# Nanobody design against a DUF7344 domain-containing protein

The target is a DUF7344 domain-containing protein from *Halogeometricum*.

Target sequence: MAKIRPRLDLDDVCSALRSERRRRTVRLLANRSGATTRAELARTLAEEDPEGATSEAVELSLYHVHLPKLVDLNAVRHDADAGTVAITETGRRIHQYLDEADRTGCE

Starting nanobody, numbered sequentially rather than by an antibody scheme: QVQLQESGGGLVQPGGSLRLSCAASGRTSSRYDMSWFRQAPGKEREFVAVASGSPGVTFYADSVQGRFTVSRDDAKNTVYLQMNSLKPEDTAVYYCAIIRVGNPNFRPAYWGQGTQVTVSA

Co-folded model of the target and the binder:
Amino acid sequence: MAKIRPRLDLDDVCSALRSERRRRTVRLLANRSGATTRAELARTLAEEDPEGATSEAVELSLYHVHLPKLVDLNAVRHDADAGTVAITETGRRIHQYLDEADRTGCE
Amino acid sequence: QVQLQESGGGLVQPGGSLRLSCAASGRTSSRYDMSWFRQAPGKEREFVAVASGSPGVTFYADSVQGRFTVSRDDAKNTVYLQMNSLKPEDTAVYYCAIIRVGNPNFRPAYWGQGTQVTVSA
């Protein structure tokens, strides 16, 4: 596989990252050296959820809303049956844009 | 053991509104998540909204957030989808689906037969 680095469309990245939950998901995964479980990711996200969502409710939203969007960007790998999630190299690049977008704004 | 029947589909102009209903019968439970999916011609079926078994907990696909509202009436075992500000890209067959609570596999266990929604001028 000669070219594994997909092109990043900044409009697509910014649109996908308007969700605070998706931004936090990318940050959490980028700070890890390997895969984590969807359940553990959901637990961590729920701990700081401003609306007090339960870990189970957060995992439901990850499964149906947030992880599919990040997979479409090739930002994460999600094995739905095993319940595992890992960031990709593209996801780590998107994480770098998050830091810049926070400083300059994503217009 | 659970049967789902959608209703309320139809033809509507862009900007219009439509309300879908889905009645569940058989061995139902207030703890299951009741959800809506849709399938446009030539596309894969996609998630639209879920009314979780946890009261007041709802989630939406990005494409419908702010325009669609999902709700449920557990006494009637019915889930609703209020669709406002409809666009031509909302044209699809809409399916009701049940997701069992506590199952690590969040894939729907039961599906309805679908109701057609067409948004065109």

Every structure and effect described here comes from computational prediction, and none has been confirmed by experiment.

## Trial 1

Changing proline 104 to serine and arginine 107 to proline, both in the nanobody's CDR3, is predicted to destabilize the complex. In the parent sequence, the backbone of Pro104 hydrogen-bonds to target Arg38, and Arg107 forms a salt bridge with target Asp81. The variant has no reliable placement on the target. Lost charge pairing or an altered loop shape could be responsible.

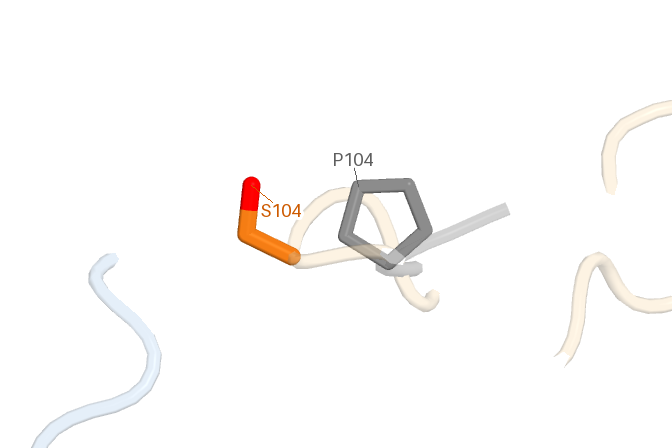
Proline 104 to serine, with no target residue near enough to draw; close-ups show old side chains in gray, new ones in orange and target residues in blue. In every panel, a dashed line is a polar contact in that particular model; the description keeps to bonds found in a majority of the models.

## Trial 2

With phenylalanine 106 to tyrosine and arginine 107 to glycine in CDR3, computed binding goes down. Phe106 lies against target Arg38, Glu59, Leu60 and Tyr63, and its backbone hydrogen-bonds to His64. Tyrosine adds a hydroxyl to this enclosed ring, while glycine removes the charge facing target Asp81. Either might explain why the variant's position becomes uncertain.

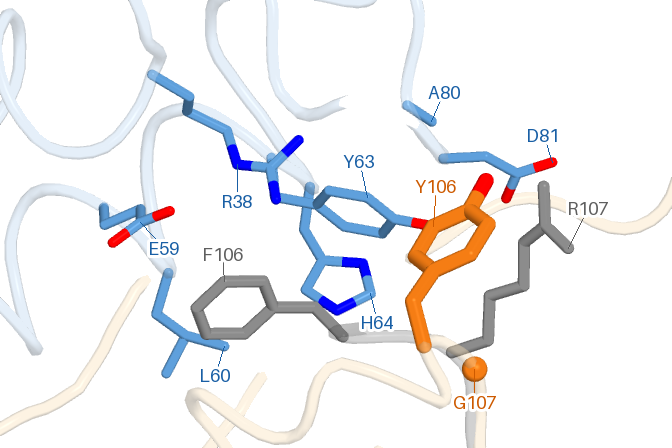
Phenylalanine 106 to tyrosine and arginine 107 to glycine, overlaid on the parent pose near target Leu60, Tyr63, His64 and Asp81.

## Trial 3

The calculation disfavors phenylalanine 59 to arginine in CDR2 combined with asparagine 105 to arginine in CDR3. Phe59 covers the target's small helical residues Ala57 and Ser61, whereas Asn105 only grazes target Tyr63. A flexible, charged chain plausibly covers that patch less well than a flat ring, but the edits are not separated and no dependable pose emerges.

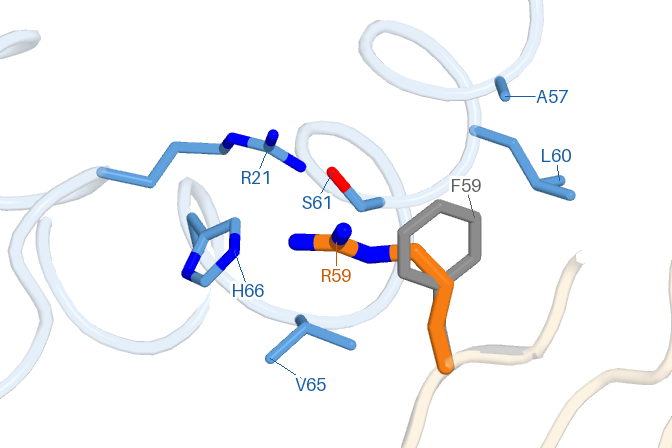
Phenylalanine 59 to arginine, overlaid on the parent pose near target Ala57, Leu60 and Ser61.

## Trial 4

Two CDR3 edits, arginine 100 to proline and arginine 107 to proline, lower computed binding. Arg100 has no consistent target contact, while Arg107 pairs with target Asp81. Two added prolines restrict the loop's backbone and remove positive charge, which may be why the variant does not settle into a clear pose.

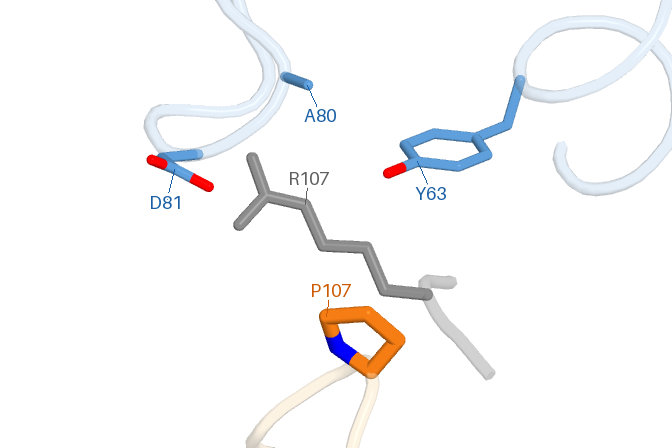
Arginine 107 to proline, overlaid on the parent pose near target Tyr63, Ala80 and Asp81.

## Trial 5

Phenylalanine 106 to arginine, together with arginine 107 to lysine, is predicted to destabilize the complex. Lysine keeps the charge that pairs with target Asp81, but arginine at 106 replaces an aromatic ring with a positive group near target Leu60, Tyr63 and Arg38. That looks the more disruptive edit, although the modelled arrangement is too uncertain to confirm it.

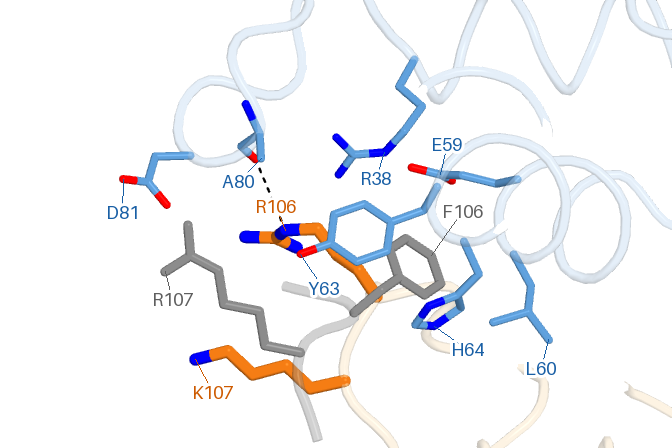
Phenylalanine 106 to arginine and arginine 107 to lysine, with target Arg38, Leu60, Tyr63 and Asp81.

## Trial 6

Computed binding goes down when the only edit is arginine 31 to aspartate in CDR1. Arg31 has no stable target contact and the variant cannot be placed reliably, so contacts do not explain the result. One possibility is that the reversed charge is repelled at a distance by the target's Glu56 and Glu59.

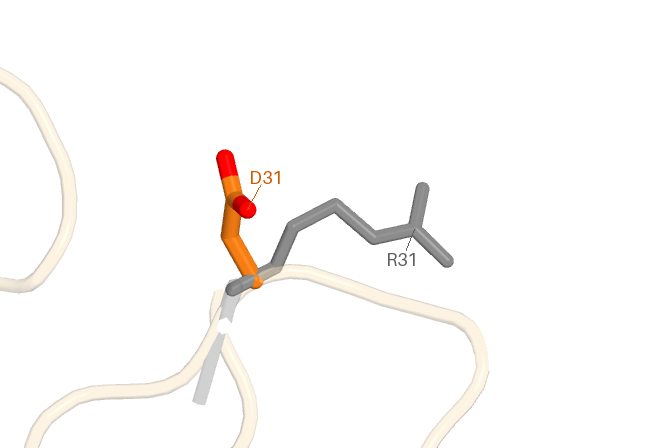
Arginine 31 to aspartate, with no target residue near enough to draw.

## Trial 7

Proline 104 to serine, made alone, is favored by the calculation. Ser104 keeps the backbone hydrogen bond to target Arg38, so no new contact at this position accounts for the gain. A less constrained backbone may let CDR3 sit more comfortably. The loss in trial 1 therefore seems to come from Pro107 or from the combination. Ser104 enters the parent sequence.

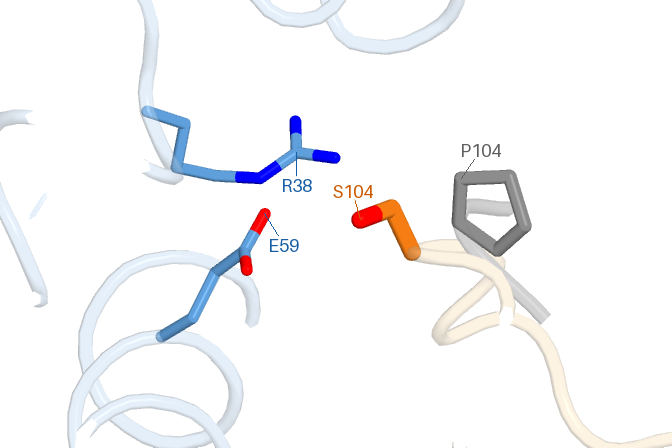
Proline 104 to serine, with target Arg38 and Glu59.

## Trial 8

Pairing arginine 31 to aspartate with valine 57 to tyrosine in CDR2 is predicted to destabilize the complex. Val57 only brushes target Ala53 and Ala57, while the larger Tyr57 packs against Ala57. Position 31 has no steady contact before or after, and binder Asp33 and Ile99 lose their packing on target Leu60. Asp31 is the likelier liability, since it is also disfavored alone.

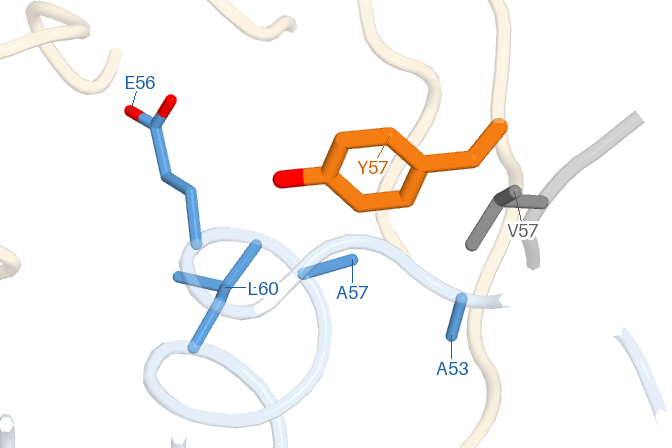
Valine 57 to tyrosine, with target Ala53, Glu56, Ala57 and Leu60.

## Trial 9

Pairing glycine 56 to arginine with valine 57 to tyrosine, both in CDR2, raises computed binding. Tyr57 now packs on target Ala53 and Ala57 and hydrogen-bonds to the backbone of target Gly52, using both its ring and its hydroxyl. Like the glycine it replaces, Arg56 has no lasting contact, though it might influence loop shape or long-range attraction.

Binder Asp33 and Ile99 again lose their packing on target Leu60, so that loss alone is unlikely to explain trial 8. Neither edit is tested singly, and both join the parent sequence.

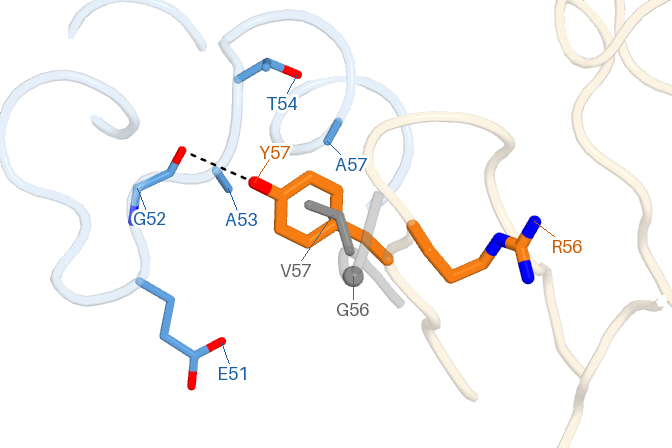
Valine 57 to tyrosine and glycine 56 to arginine, with target Gly52, Ala53 and Ala57.

## Trial 10

Serine 54 to arginine in CDR2, with arginine 100 to proline in CDR3, is strongly disfavored by the calculation. Neither original residue touches the target consistently, and the variant has no trustworthy pose, so contacts offer no explanation. The added bulk or the backbone restriction may distort a binding loop.

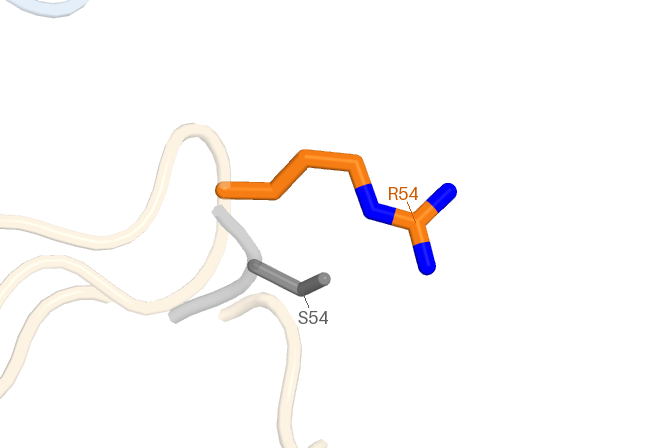
Serine 54 to arginine, overlaid on the parent pose, with no target residue near enough to draw.

## Trial 11

Computed binding falls sharply with arginine 31 to aspartate and phenylalanine 106 to glutamine. Polar glutamine is probably a poor substitute for the ring lying among target Arg38, Glu59, Leu60 and Tyr63, and the variant's placement becomes unreliable. Because Asp31 is already disfavored alone, both edits may contribute.

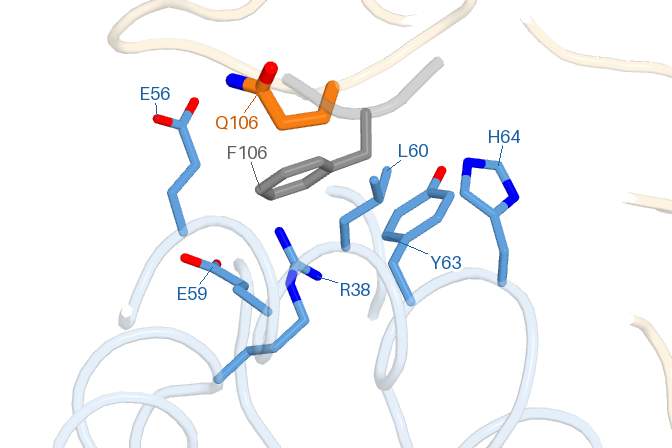
Phenylalanine 106 to glutamine, overlaid on the parent pose near target Arg38, Glu59, Leu60 and Tyr63.

## Trial 12

Serine 54 to arginine plus phenylalanine 106 to glutamine is predicted to destabilize the complex severely. Ser54 has no regular target contact, so the obvious cost is again the aromatic packing around target Leu60 and Tyr63. However, no clear pose is found, and Arg54 also features in the large loss of trial 10, so the cause remains ambiguous.

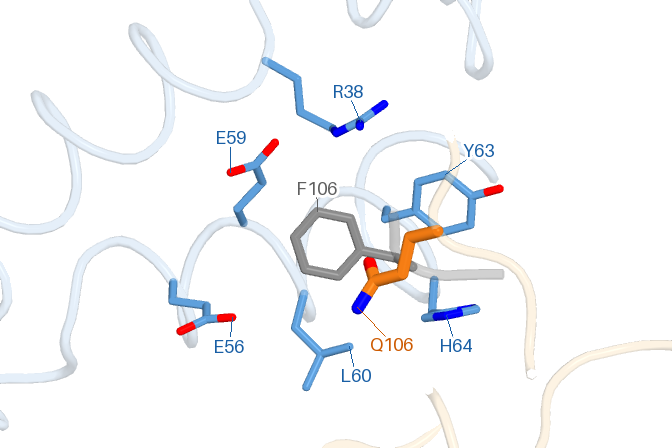
Phenylalanine 106 to glutamine, overlaid on the parent pose near target Leu60, Tyr63 and His64.

## Trial 13

The single edit phenylalanine 106 to glycine sends computed binding far down. Glycine could still offer a backbone hydrogen bond to target His64, but it has no side chain to pack on Arg38, Glu59, Leu60 or Tyr63, and the pose becomes indeterminate. This trial isolates position 106 and suggests that its ring matters, whether by covering the target or by supporting CDR3.

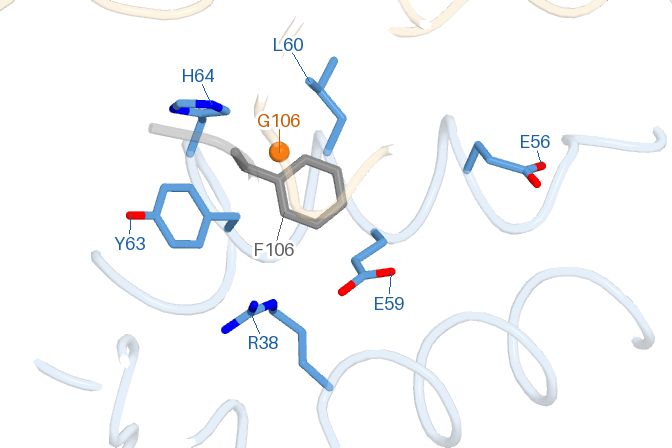
Phenylalanine 106 to glycine, with target Arg38, Glu59, Leu60, Tyr63 and His64.

## Trial 14

Aspartate 33 to glycine in CDR1, with arginine 107 to proline in CDR3, is predicted to stabilize the complex. Position 33 touches target Leu60 only lightly before and after. Arg107 by now merely skims target Tyr63 and Asp81, and Pro107 makes no steady contact.

The larger changes lie elsewhere, because the nanobody shifts on the target. Binder Ser35 gains a hydrogen bond and packing with target His64, and binder Val50 also packs on that histidine. In exchange, binder Phe59 leaves target Leu60, Phe106 leaves target Arg38, and Asp62 loses its salt bridge to target Arg22.

Removing a carboxylate beside a hydrophobic leucine may permit this new seating. Pro107 may also cost less than in trials 1 and 4, since the parent sequence has already lost the salt bridge to target Asp81. The two contributions cannot be separated, and both edits are carried forward.

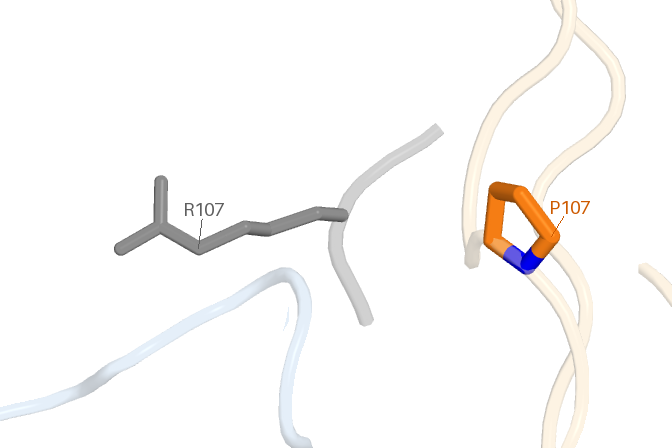
Arginine 107 to proline, with the previous binder overlaid on the new pose and no target residue near enough to draw.

## Trial 15

Glycine 33 to arginine is heavily disfavored by the calculation. Gly33 sits at the edge of contact with target Leu60, and with arginine there the nanobody has no well-defined position. The site probably lacks room for a long, charged side chain, even with target Glu56 nearby.

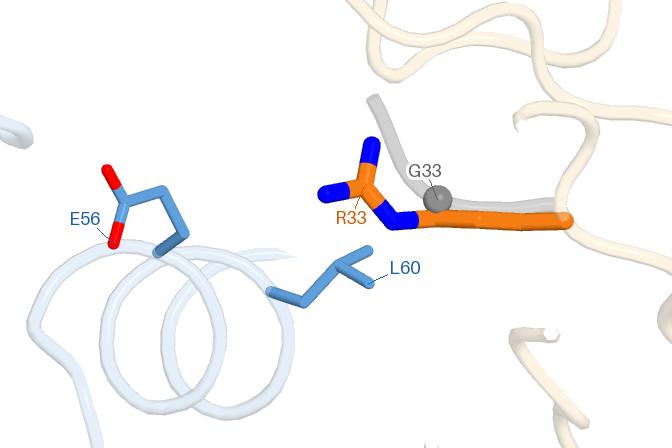
Glycine 33 to arginine, with target Glu56 and Leu60.

## Trial 16

With arginine 100 to glycine and glycine 102 to leucine in CDR3, computed binding drops steeply. Arg100 has only marginal contact with target Arg38, whereas the backbone of Gly102 hydrogen-bonds to target Glu59. Leucine may crowd that close approach, and glycine at 100 may loosen the loop. No convincing pose remains to distinguish these explanations.

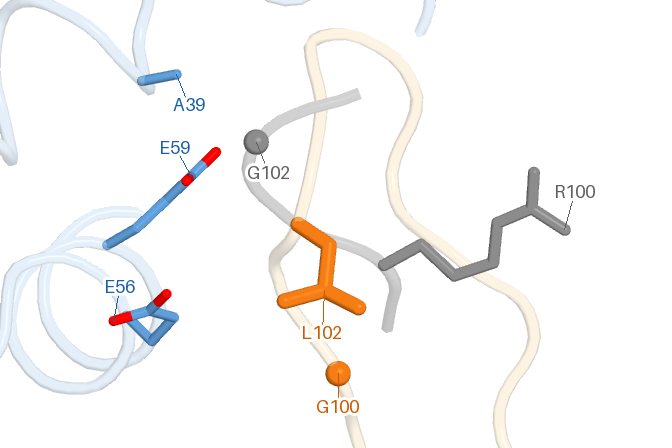
Glycine 102 to leucine and arginine 100 to glycine, with target Ala39, Glu56 and Glu59.

## Trial 17

Serine 35 to valine in CDR1 and valine 50 to isoleucine in CDR2 are together predicted to destabilize the complex greatly. Ser35 hydrogen-bonds to and packs on target His64, while Val50 touches both His64 and Leu60. The edits remove a hydroxyl and add bulk around the same histidine. The variant cannot be positioned with confidence, which is consistent with a snug site that needs a polar partner.

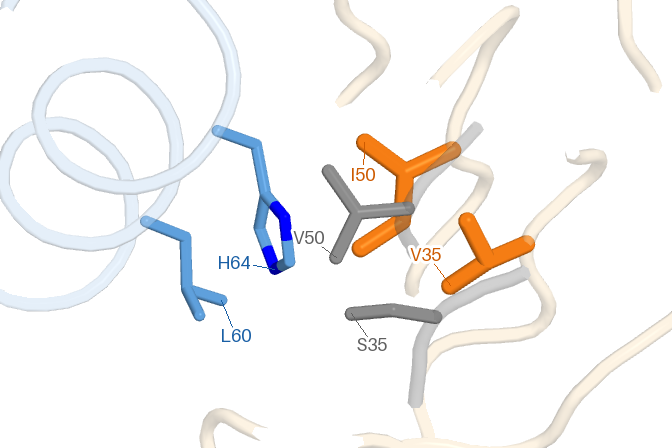
Valine 50 to isoleucine and serine 35 to valine, with target Leu60 and His64.

## The final design and what the target favors

The best design is that of trial 14, which carries Gly33, Arg56, Tyr57, Ser104 and Pro107. Its computed binding is far above that of the starting nanobody, and its interface is predicted with confidence.

Final sequence: QVQLQESGGGLVQPGGSLRLSCAASGRTSSRYGMSWFRQAPGKEREFVAVASGSPRYTFYADSVQGRFTVSRDDAKNTVYLQMNSLKPEDTAVYYCAIIRVGNSNFPPAYWGQGTQVTVSA

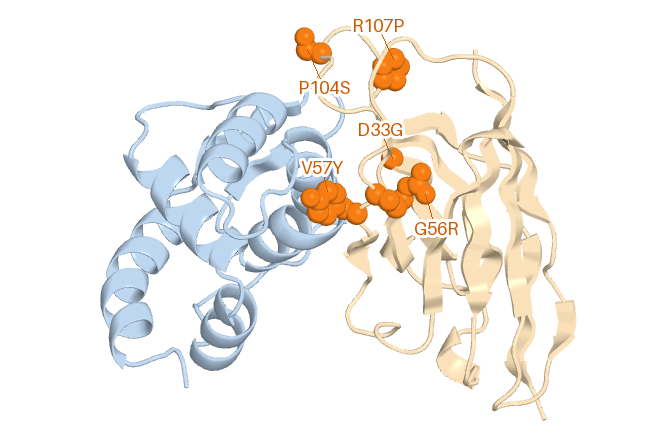
The final complex, with the target in pale blue, the binder in pale orange and side chains that differ from the start as orange spheres.

The predictions favor a close, mostly hydrophobic fit around the target's helical residues Leu60 and His64. Binder Phe37, Phe47, Val50 and Ile99 surround the histidine, with the small hydroxyl side chain of Ser35 supplying a hydrogen bond. Binder Val50, Ile99 and Val101 cover the leucine. Aromatic rings suit the neighboring small residues, with binder Tyr57 on target Ala53 and Ala57, and Phe59 on Ala57 and Ser61.

The modelled polar contacts also rely on glycines: the backbones of binder Gly53 and Gly102 hydrogen-bond to target Glu56 and Glu59, respectively. Binder Arg31 rests against Glu56, and framework Asp62 forms a salt bridge with target Lys69. The starting salt bridges to target Arg22 and Asp81 appear dispensable.

The calculations favor keeping position 33 small and uncharged, and prefer serine to proline at 104. They also support retaining Phe106: it is not among the final pose's steady contacts, but every variant replacing it in the earlier poses is disfavored. The clearest things to avoid are aspartate at 31, arginine at 33 and glycine at 106. On the weaker evidence of paired edits, the predictions also argue against added bulk at 35, 50 and 102, arginine at 54 or 59, and proline or glycine at 100.